Heavy- and light-chain changes in an antibody against gamma-hexachlorocyclohexane dehydrochlorinase

The target is gamma-hexachlorocyclohexane dehydrochlorinase, and the binder is an antibody Fv.

Target sequence: METADLQDVLRRLDLLESERAVRAVKAHYMQWADEKRRLGMGELFWDDAVWEELDHGGATIPGARWVGRDAIAQMFNESPDRLSFTVHYLTNEKITVVGDTAVGRWKLLEPCTVRDETAVWQGGHYIDDFERRDGVWKISHLRLTLDFQTPYHEGWLRAPFLESAQS

Starting binder sequence: VH: QVQLQQSGAELMKPGASVKISCKATGYTLRVYDIEWVKQRPGHGLEWIGEILLIDGKTHYNEKFKGKATFTADKSSNTAYMQLSSLTSEDSAVYYCARSNVLYGVGLAYWGQGTSVTVSS VL: DIKMTQSPSSMYASLGERVTITCKASQDISNKFNWFQQKPGKSPKTLIYRATSLADGVPSRFSGSGSGQDYSLTISSLEYEDMGIYYCLQSDSKPKTFGSGTKLEIK

Modelled complex:
């Protein structure tokens, strides 16, 4: 086997394994968010990672930004008080790996219960950055944008967006 | 940005009812509370209660049950508080404020206040 | 109802001074806690959410600290625009309850 052929095979395997690892991190995020804080959500994030929700203009929703693994973990420890039931479904996956960095994009559909009182459909998309450090892939920046948020019984026909750019 | 615009000052007679409006403009999410707060000179701030705009569910401070009634019009992004059977104890500035329920961001934006004066 | 004991009720401080205002809850409120500023003739303005998170547009000289039952607001270097009344709020249990306020005046 020629050395150049082996190097090309190893490179291509690294790309495929990296994509699989990134997918696994995001899948664990979805599963563990639905299983609540018992699974240590902070372990999916680098110590300097950012979690935030953005509006459609790309600005952070006020109060919806956490910086660092510990802050993100605490946010997930507290979220069951506000979202007592969630199921996260991801679709339309696109993962791009470049060396030790990756960007993942997904659509989200999330039936949920707000404060044990209100059944809500919400959905949107993720644009997430991932980094490999010491052979391990974790989230470095998670960006959620919601496209709709509606009572289960009402639906998005009358108000598909909860946000208006109008002043 | 989000702004909360309240209806204007009200001069009322004892025993009447008044309805205060709070209209959200700018960026508006549906899974949020509109919180109502009373401020009377010498009495600080008192939480009256809240309405979750997405489904209209309410929680009242027991002190204000029977006094205050919350409603909302989702199509106009407007919340209302009605105060009934007015007395001089109801003379105050009333604020609405907005909380983001999903992230525990309490009373992030405040309306300008509505002065209610009940003549003796 | 959770009682919020805020202190001091009023204070005078000099420009550039470090100022600390405290609130004590009658039970553990798990950092479901806010600080507000109200200037004369104005509505309250949110300074801090979740005990330690600075609200957008609030100067970095403001900071919140504490946990459990004991919470503090600190102004690292007092400025003239910081005069007003400061209120705390707990949101762990309903009814939500405010502290009685701290009036801050500048010499």
């Amino acid at each position: 086997m020629e050395t150049a052929d082996l190097q090309d095979v190893l490179r291509r395997l690294d790309l495929l394994e990296s994509e699989r690892a990134v997918r696994a991190v995001k899948a664990h995020y979805m599963q563990w968010a639905d299983e609540k804080r018992r699974l240590g959500m902070g372990e999916l994030f680098w110590d300097d990672a950012v979690w935030e929700e953005l509006d459609h203009g790309g600005a952070t929703i006020p109060g919806a930004r956490w910086v660092g693994r510990d802050a993100i973990a605490q946010m997930f420890n507290e979220s069951p008080d506000r979202l007592s039931f969630t199921v996260h479904y991801l679709t339309n996956e696109k993962i791009t790996v470049v060396g030790d960095t990756a960007v993942g994009r997904w659509k989200l559909l999330e039936p949920c219960t707000v404060r044990d009182e209100t059944a809500v459909w919400q959905g949107g998309h993720y644009i997430d950055d991932f980094e490999r450090r010491d052979g391990v892939w974790k989230i470095s920046h998670l960006r959620l944008t919601l496209d709709f948020q509606t009572p289960y019984h009402e639906g998005w026909l009358r108000a598909p967006f909860l946000e208006s750019a109008q002043s | 940005q989000v702004q909360l615009q309240q209806s204007g000052a009200e001069l009322m007679k004892p025993g009447a009812s008044v309805k205060i409006s709070c209209k959200a403009t700018g960026y508006t999410l549906r899974v949020y509370d509109i919180e109502w707060v009373k401020q009377r000179p010498g009495h600080g701030l008192e939480w009256i209660g809240e309405i979750l705009l997405i489904d209209g569910k309410t929680h009242y401070n027991e002190k204000f049950k029977g006094k205050a009634t919350f409603t909302a019009d989702k199509s106009s992004n407007t919340a209302y508080m009605q105060l009934s059977s007015l007395t001089s104890e109801d003379s105050a500035v009333y604020y609405c404020a907005r909380s983001n329920v999903l992230y525990g961001v309490g009373l992030a934006y405040w309306g300008q206040g509505t002065s209610v004066t009940v003549s003796s | 109802d959770i009682k919020m004991t805020q202190s001091p009720s009023s204070m005078y401080a000099s420009l550039g001074e470090r100022v600390t205002i405290t609130c004590k809850a009658s039970q553990d409120i798990s950092n479901k806690f806010n600080w507000f500023q109200q200037k004369p003739g104005k509505s309250p303005k949110t300074l801090i959410y979740r005990a330690t998170s600075l609200a957008d547009g609030v100067p970095s000289r403001f900071s919140g600290s504490g946990s459990g039952q004991d919470y503090s607001l600190t102004i690292s270097s007092l400025e003239y625009e910081d005069m007003g009344i400061y209120y705390c709020l707990q949101s762990d249990s309903k009814p939500k309850t405010f502290g009685s306020g701290t009036k801050l005046e500048i010499k």

The structures and the verdicts on binding below are all computed estimates of interface quality, with no experiment behind them. Binder residues carry the prefix H: or L: for heavy or light chain and are numbered sequentially along each chain; residues without a prefix belong to the target.

1. The short version for H:Tyr103Trp: likely no change in binding, by the model's estimate. Position 103 is in CDR-H3, where the tyrosine lay against Trp51, Glu53, Ala64 and Trp66 and hydrogen-bonded to Glu53. The tryptophan kept that hydrogen bond and the contacts with Trp51, Ala64 and Trp66, while neighbouring H:Val101 picked up Val114. One large aromatic probably stood in for another. The starting design remained the running best.

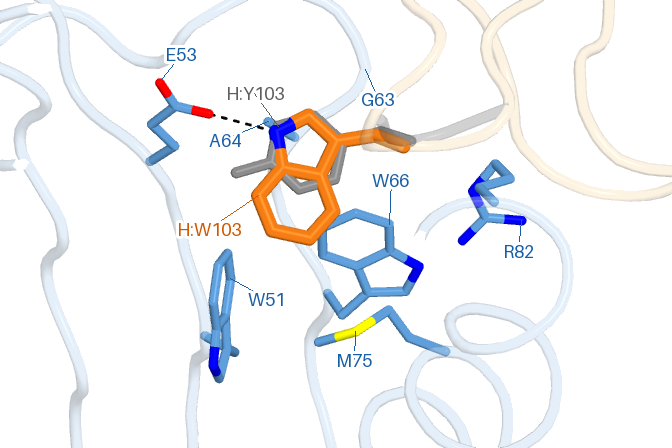
H:Tyr103Trp beside target residues Trp51, Glu53, Ala64 and Trp66, with the old side chain in gray, the new one in orange and the target in blue. These views use one predicted model apiece and draw its polar contacts as dashes; some don't hold up in repeat predictions, and the text doesn't count them.

2. With H:Leu102Arg and H:Tyr103Gln applied together, binding to the target was presumably much reduced. Both residues are in CDR-H3. In the running best, H:Leu102 rested on Leu83 and H:Tyr103 held its place among Trp51, Glu53, Ala64 and Trp66. The modelling gave no reliable placement for the double variant, so its new contacts cannot be read. Swapping a greasy and an aromatic side chain for two polar ones may have cost the loop its hold, but the pair does not show which change mattered more. Neither was kept.

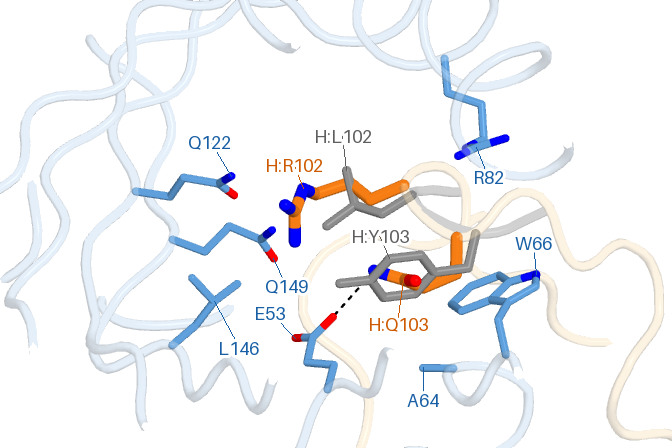
H:Leu102Arg and H:Tyr103Gln, with target residues including Glu53, Ala64, Trp66 and Arg82.

3. Model output for H:Tyr27Lys: predicted binding to the target essentially unaltered. This CDR-H1 tyrosine leaned on Asp55, Ile61 and Glu163, whereas the lysine made only slight contact with Asp55. Nearby, H:Arg30 gained contact with Glu53 and H:Val31 lost Val114. A positive charge near acidic Asp55 may have made up for some of the lost aromatic surface. The running best was unchanged.

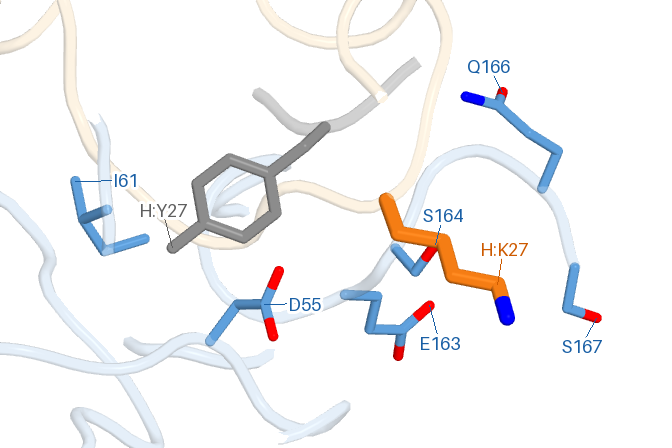
H:Tyr27Lys near target residues Asp55, Ile61 and Glu163.

4. For the binder carrying H:Tyr103Ser, the association with the target was predicted to be strongly disfavored relative to the running best. This change tested position 103 by itself. Serine is too small to replace the tyrosine's broad contact with Trp51, Ala64 and Trp66, which probably explains the drop, although the model found no trustworthy pose from which to check. The tyrosine stayed.

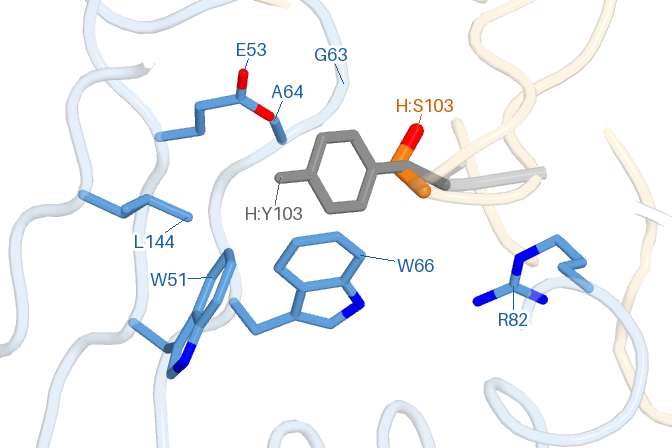
H:Tyr103Ser among target residues Trp51, Glu53, Ala64 and Trp66.

5. In comparison to the running best, the binder carrying H:Ile54Gln showed a large predicted loss of affinity for the target. H:Ile54, in CDR-H2, sat against Thr150 and Pro151. Glutamine is similar in length but polar, and it probably gave up the hydrophobic contact that isoleucine offered Pro151. Here too the modelled complex was too uncertain to show new contacts. The isoleucine was retained.

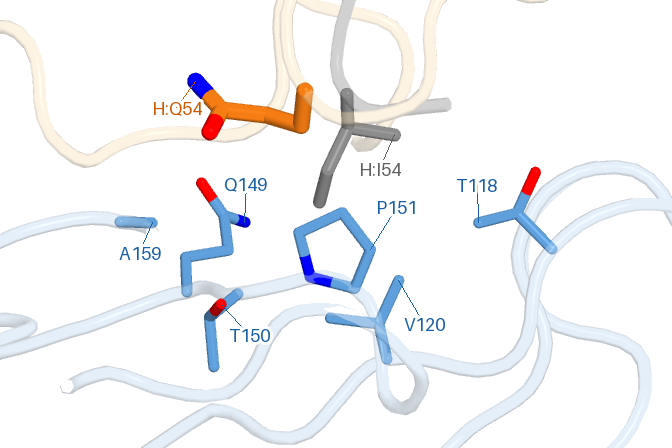
H:Ile54Gln near target residues Val120, Gln149, Thr150 and Pro151.

6. The short version for H:Leu29Thr: likely better binding, as predicted. This CDR-H1 leucine had been in contact with Leu162. The threonine touched Leu162 and Gln149 only lightly, while H:Tyr27 gained contact with Pro62. A smaller, partly polar side chain may simply suit the neighbourhood of Gln149 better than leucine. This variant became the running best, so H:Thr29 was carried forward.

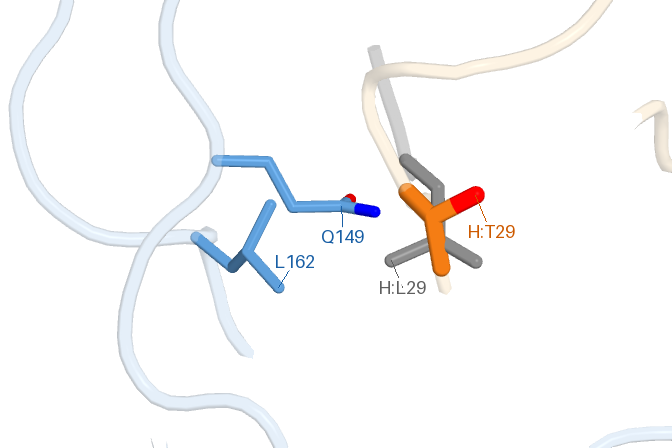
H:Leu29Thr near target residues Gln149 and Leu162.

7. With H:Glu50Ser and L:Ala55Met applied together, binding to the target was presumably enhanced. H:Glu50, in CDR-H2, had formed a salt bridge with Arg115; the serine had no lasting contact with the target. L:55, in CDR-L2, had none before or after. H:Tyr27 also lost Ile61 and Pro62. On paper these are losses, so the contacts do not explain the predicted gain, and the pair leaves open which change produced it. Both were carried forward in the new running best.

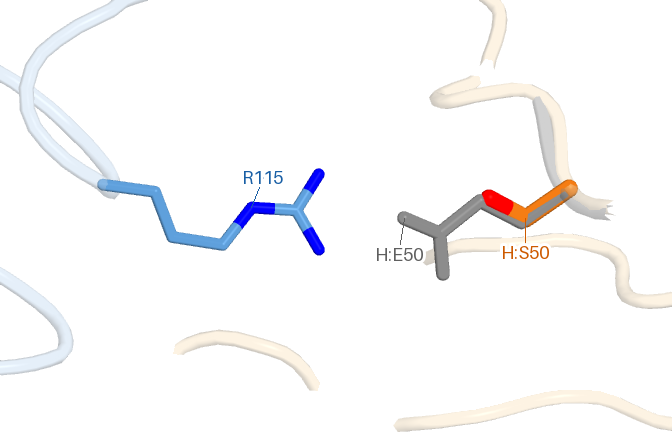
H:Glu50Ser and target residue Arg115.

8. Model output for H:Arg30Lys: severely impaired predicted binding to the target. In CDR-H1, H:Arg30 hydrogen-bonded to Gln149 through its own backbone and lay against Leu162. The lysine kept the positive charge but had no stable contact with the target. H:Thr29 gained Phe161, and H:Ile54 lost Val120. Since the charge was unchanged, charge alone was probably not what this position supplied. The arginine stayed.

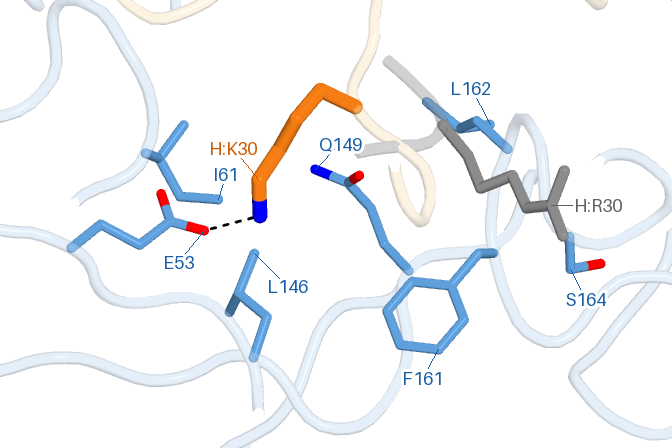
H:Arg30Lys near target residues Gln149, Phe161 and Leu162.

9. For the binder carrying H:Thr28Tyr and L:Ser53Asp, the association with the target was predicted to be disfavored relative to the running best. H:Thr28, in CDR-H1, had touched Asp55, Ile61 and Glu163; the tyrosine was left with a backbone-to-backbone hydrogen bond to Glu163. L:53, in CDR-L2, had no lasting target contact with either residue. The heavy-chain side chain did lose contacts, but with two changes made at once the cause remains open. Both were dropped.

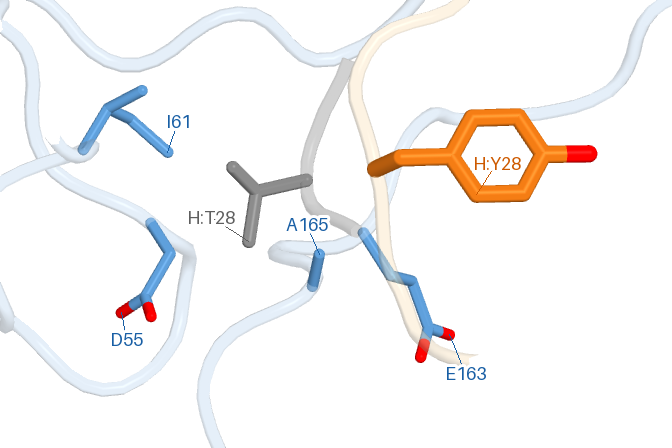
H:Thr28Tyr near target residues Asp55, Ile61 and Glu163.

10. In comparison to the running best, the binder carrying H:Tyr103Arg showed a predicted gain in affinity for the target. The arginine kept the tyrosine's contacts with Trp51, Ala64 and Trp66, and it replaced the hydrogen bond to Glu53 with a salt bridge. Its positive charge opposite an acidic residue, on a side chain long enough to keep the surrounding contacts, is the likely reason. H:Arg103 entered the running best.

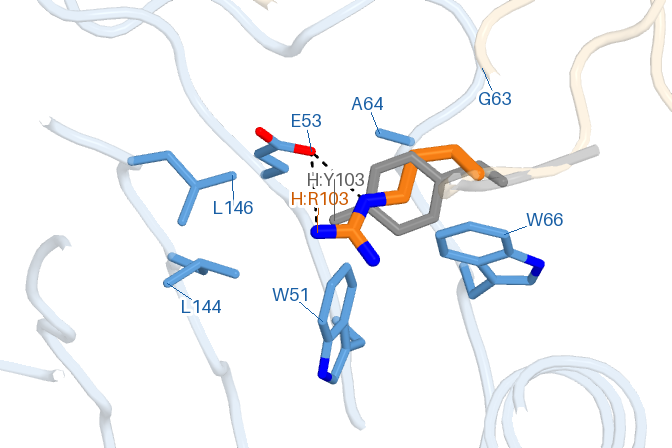
H:Tyr103Arg among target residues Trp51, Glu53, Ala64 and Trp66.

11. The short version for H:His59Lys with L:Tyr49Leu: likely much worse binding, by prediction. In CDR-H2, H:His59 had hydrogen-bonded to Glu117, and the lysine formed a salt bridge there instead. L:Tyr49, a framework residue, had rested on Gly63, but the leucine did not hold that contact. H:Arg30 lost its side-chain hydrogen bond to the backbone of Gln149, and H:Leu52 lost Thr118, while the backbone of H:Val101 gained a hydrogen bond to Arg82. The new salt bridge evidently did not rescue the pair, though the loss cannot be pinned on either change from this variant. The running best held.

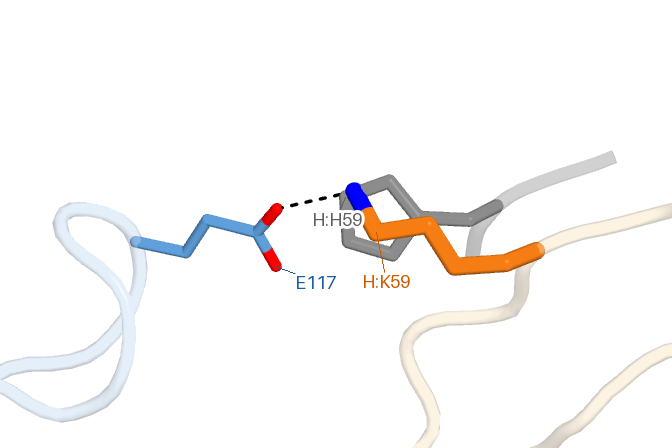
H:His59Lys and target residue Glu117.

12. With H:Asp33Ser and H:Arg103Trp applied together, binding to the target was presumably much reduced. H:Asp33, in CDR-H1, had paired with Arg115 in a salt bridge, and the serine made no steady contact. H:Trp103 met Trp51, Gly63, Ala64, Trp66, Met75 and Arg82 and hydrogen-bonded to Glu53, but the salt bridge to Glu53 was gone. The whole pose shifted, H:Arg30 lost its hydrogen bonds to Gln149, and L:Lys94 came near the like-charged Arg115. Losing a negative partner for Arg115 may have hurt, but the two changes cannot be separated. Neither was kept.

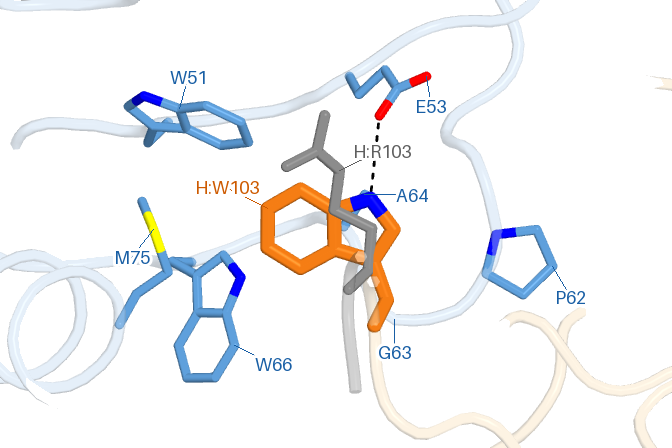
H:Arg103Trp among target residues Trp51, Glu53, Gly63, Ala64 and Trp66.

13. Model output for H:Thr28Phe with L:Ser30Lys: predicted binding to the target about unaltered. H:Thr28 had only grazed Asp55, Ile61, Ser164 and Ala165, whereas the phenylalanine settled against Ile61 and Pro62, a plausible match of hydrophobic groups. In CDR-L1, L:Ser30 had lightly touched Glu78, and the lysine lightly touched Glu78 and Asp81. Neither change was adopted, and their separate effects are unknown.

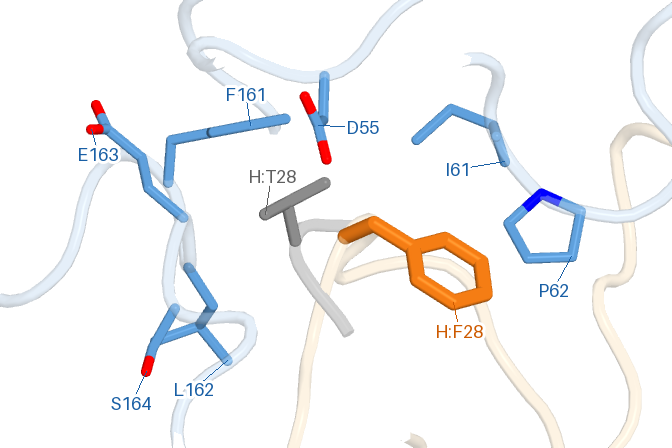
H:Thr28Phe near target residues Asp55, Ile61 and Pro62.

14. For the binder carrying H:Lys57Val, the association with the target was predicted to be on par with the running best. Lysine and valine at this CDR-H2 position both lay against Glu117, and H:His59 gained added contact with the same residue. The lysine's charge was probably not essential here. The running best kept its lysine.

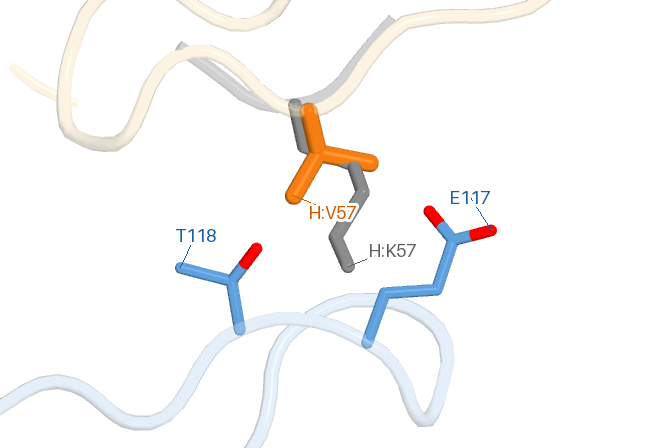
H:Lys57Val near target residues Glu117 and Thr118.

15. In comparison to the running best, the binder carrying H:Leu102Tyr showed a large predicted loss of affinity for the target. H:Leu102 had nestled against Leu83. Tyrosine is bulkier and carries a hydroxyl, and may not have been accommodated there; the model could not place this variant dependably, so that remains a guess. The leucine stayed.

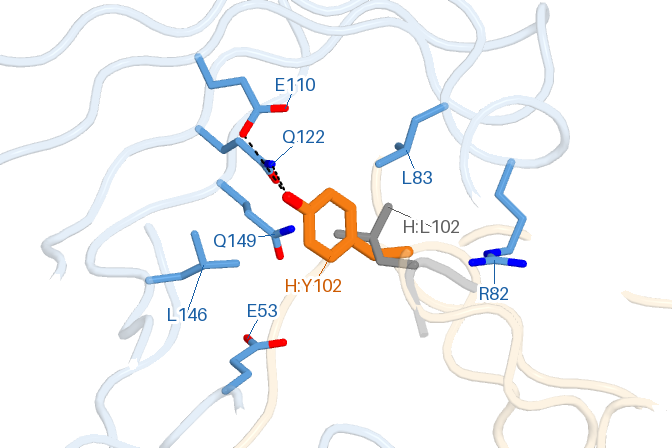
H:Leu102Tyr near target residues Arg82, Leu83 and Gln122.

16. The short version for L:Arg50Tyr: likely much worse binding, according to the model. In CDR-L2, the arginine side chain had hydrogen-bonded to the backbone of Gly63 and lain against Trp66. The tyrosine kept Trp66 and added Glu78 and a hydrogen bond to Arg82, but lost the one to Gly63. Other light-chain contacts appeared, including a salt bridge from L:Lys32 to Glu78, while H:Arg30 lost its hydrogen bond to the backbone of Gln149. The new contacts probably did not replace what the arginine provided. It was retained.

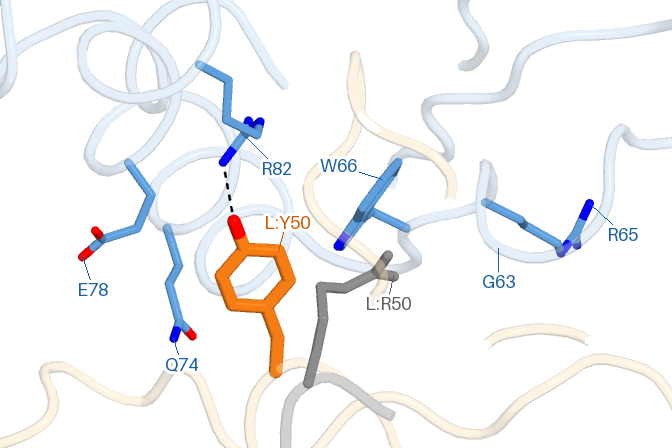
L:Arg50Tyr near target residues Gly63, Trp66, Glu78 and Arg82.

17. With L:Tyr49Leu applied alone, binding to the target was presumably much reduced. The leucine only skimmed Gly63, where the tyrosine had rested firmly, so the loss of the aromatic ring is the likely cause. H:Arg30 again lost its hydrogen bond to the backbone of Gln149, and H:Ile54 lost Gln149, though H:Val31 gained Val120. This change by itself could account for a drop as large as that of the earlier pair with H:His59Lys, whose own effect stays unresolved. The tyrosine was kept.

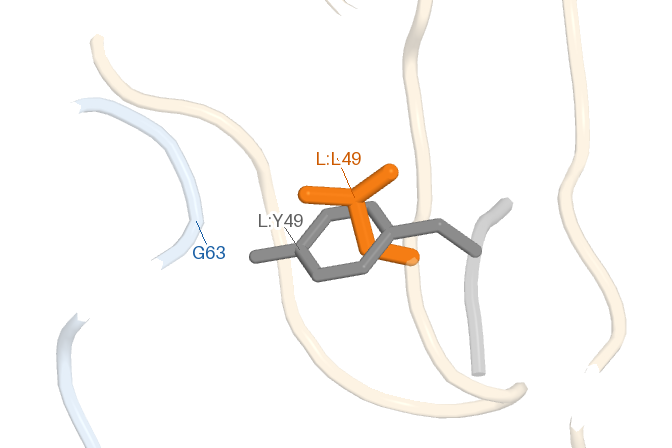
L:Tyr49Leu and target residue Gly63.

The overall best was therefore the variant from the tenth trial, carrying H:Leu29Thr, H:Glu50Ser, H:Tyr103Arg and L:Ala55Met. It was predicted to bind far better than the starting design.

Final binder sequence: VH: QVQLQQSGAELMKPGASVKISCKATGYTTRVYDIEWVKQRPGHGLEWIGSILLIDGKTHYNEKFKGKATFTADKSSNTAYMQLSSLTSEDSAVYYCARSNVLRGVGLAYWGQGTSVTVSS VL: DIKMTQSPSSMYASLGERVTITCKASQDISNKFNWFQQKPGKSPKTLIYRATSLMDGVPSRFSGSGSGQDYSLTISSLEYEDMGIYYCLQSDSKPKTFGSGTKLEIK

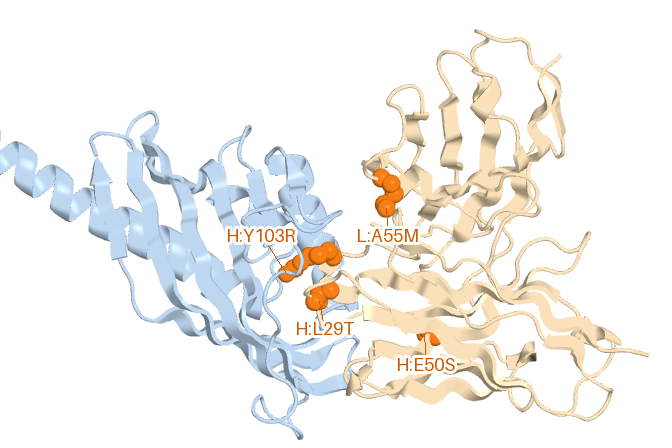
The whole final complex, with the target in pale blue, the binder in pale orange and the side chains that differ from the start as orange spheres.

What this target wants from a binder, as far as the predictions go, is a well-filled CDR-H3 contact around Trp51, Glu53, Ala64 and Trp66. At H:103 they favor arginine, which reaches that surface and pairs with Glu53; tyrosine and tryptophan were about equal to each other in the starting design, and small serine was strongly disfavored. Beside it, H:102 should stay leucine against Leu83, since tyrosine fared badly alone and arginine did so in a pair.

The predictions also favor a hydrophobic isoleucine at H:54, near Pro151, and arginine rather than lysine at H:30, by Gln149. On the light chain, they favor arginine at L:50 and tyrosine at L:49, both meeting Gly63. Threonine was preferred to leucine at H:29.

Some positions looked forgiving: H:27 accepted lysine in the starting design, and H:57 accepted valine. Others remain uncertain because changes came in pairs. Serine at H:50 and methionine at L:55 were favored only together, H:28 gave mixed results with different partners, and lysine at H:59 was never tried alone. Keeping H:Asp33 as a partner for Arg115 looks prudent, though its loss was tested only alongside another change. Above all, the predictions advise against trading the hydrophobic contacts at H:54 and H:102 for polar groups, and against assuming that a new hydrogen bond or salt bridge will repay a contact lost elsewhere.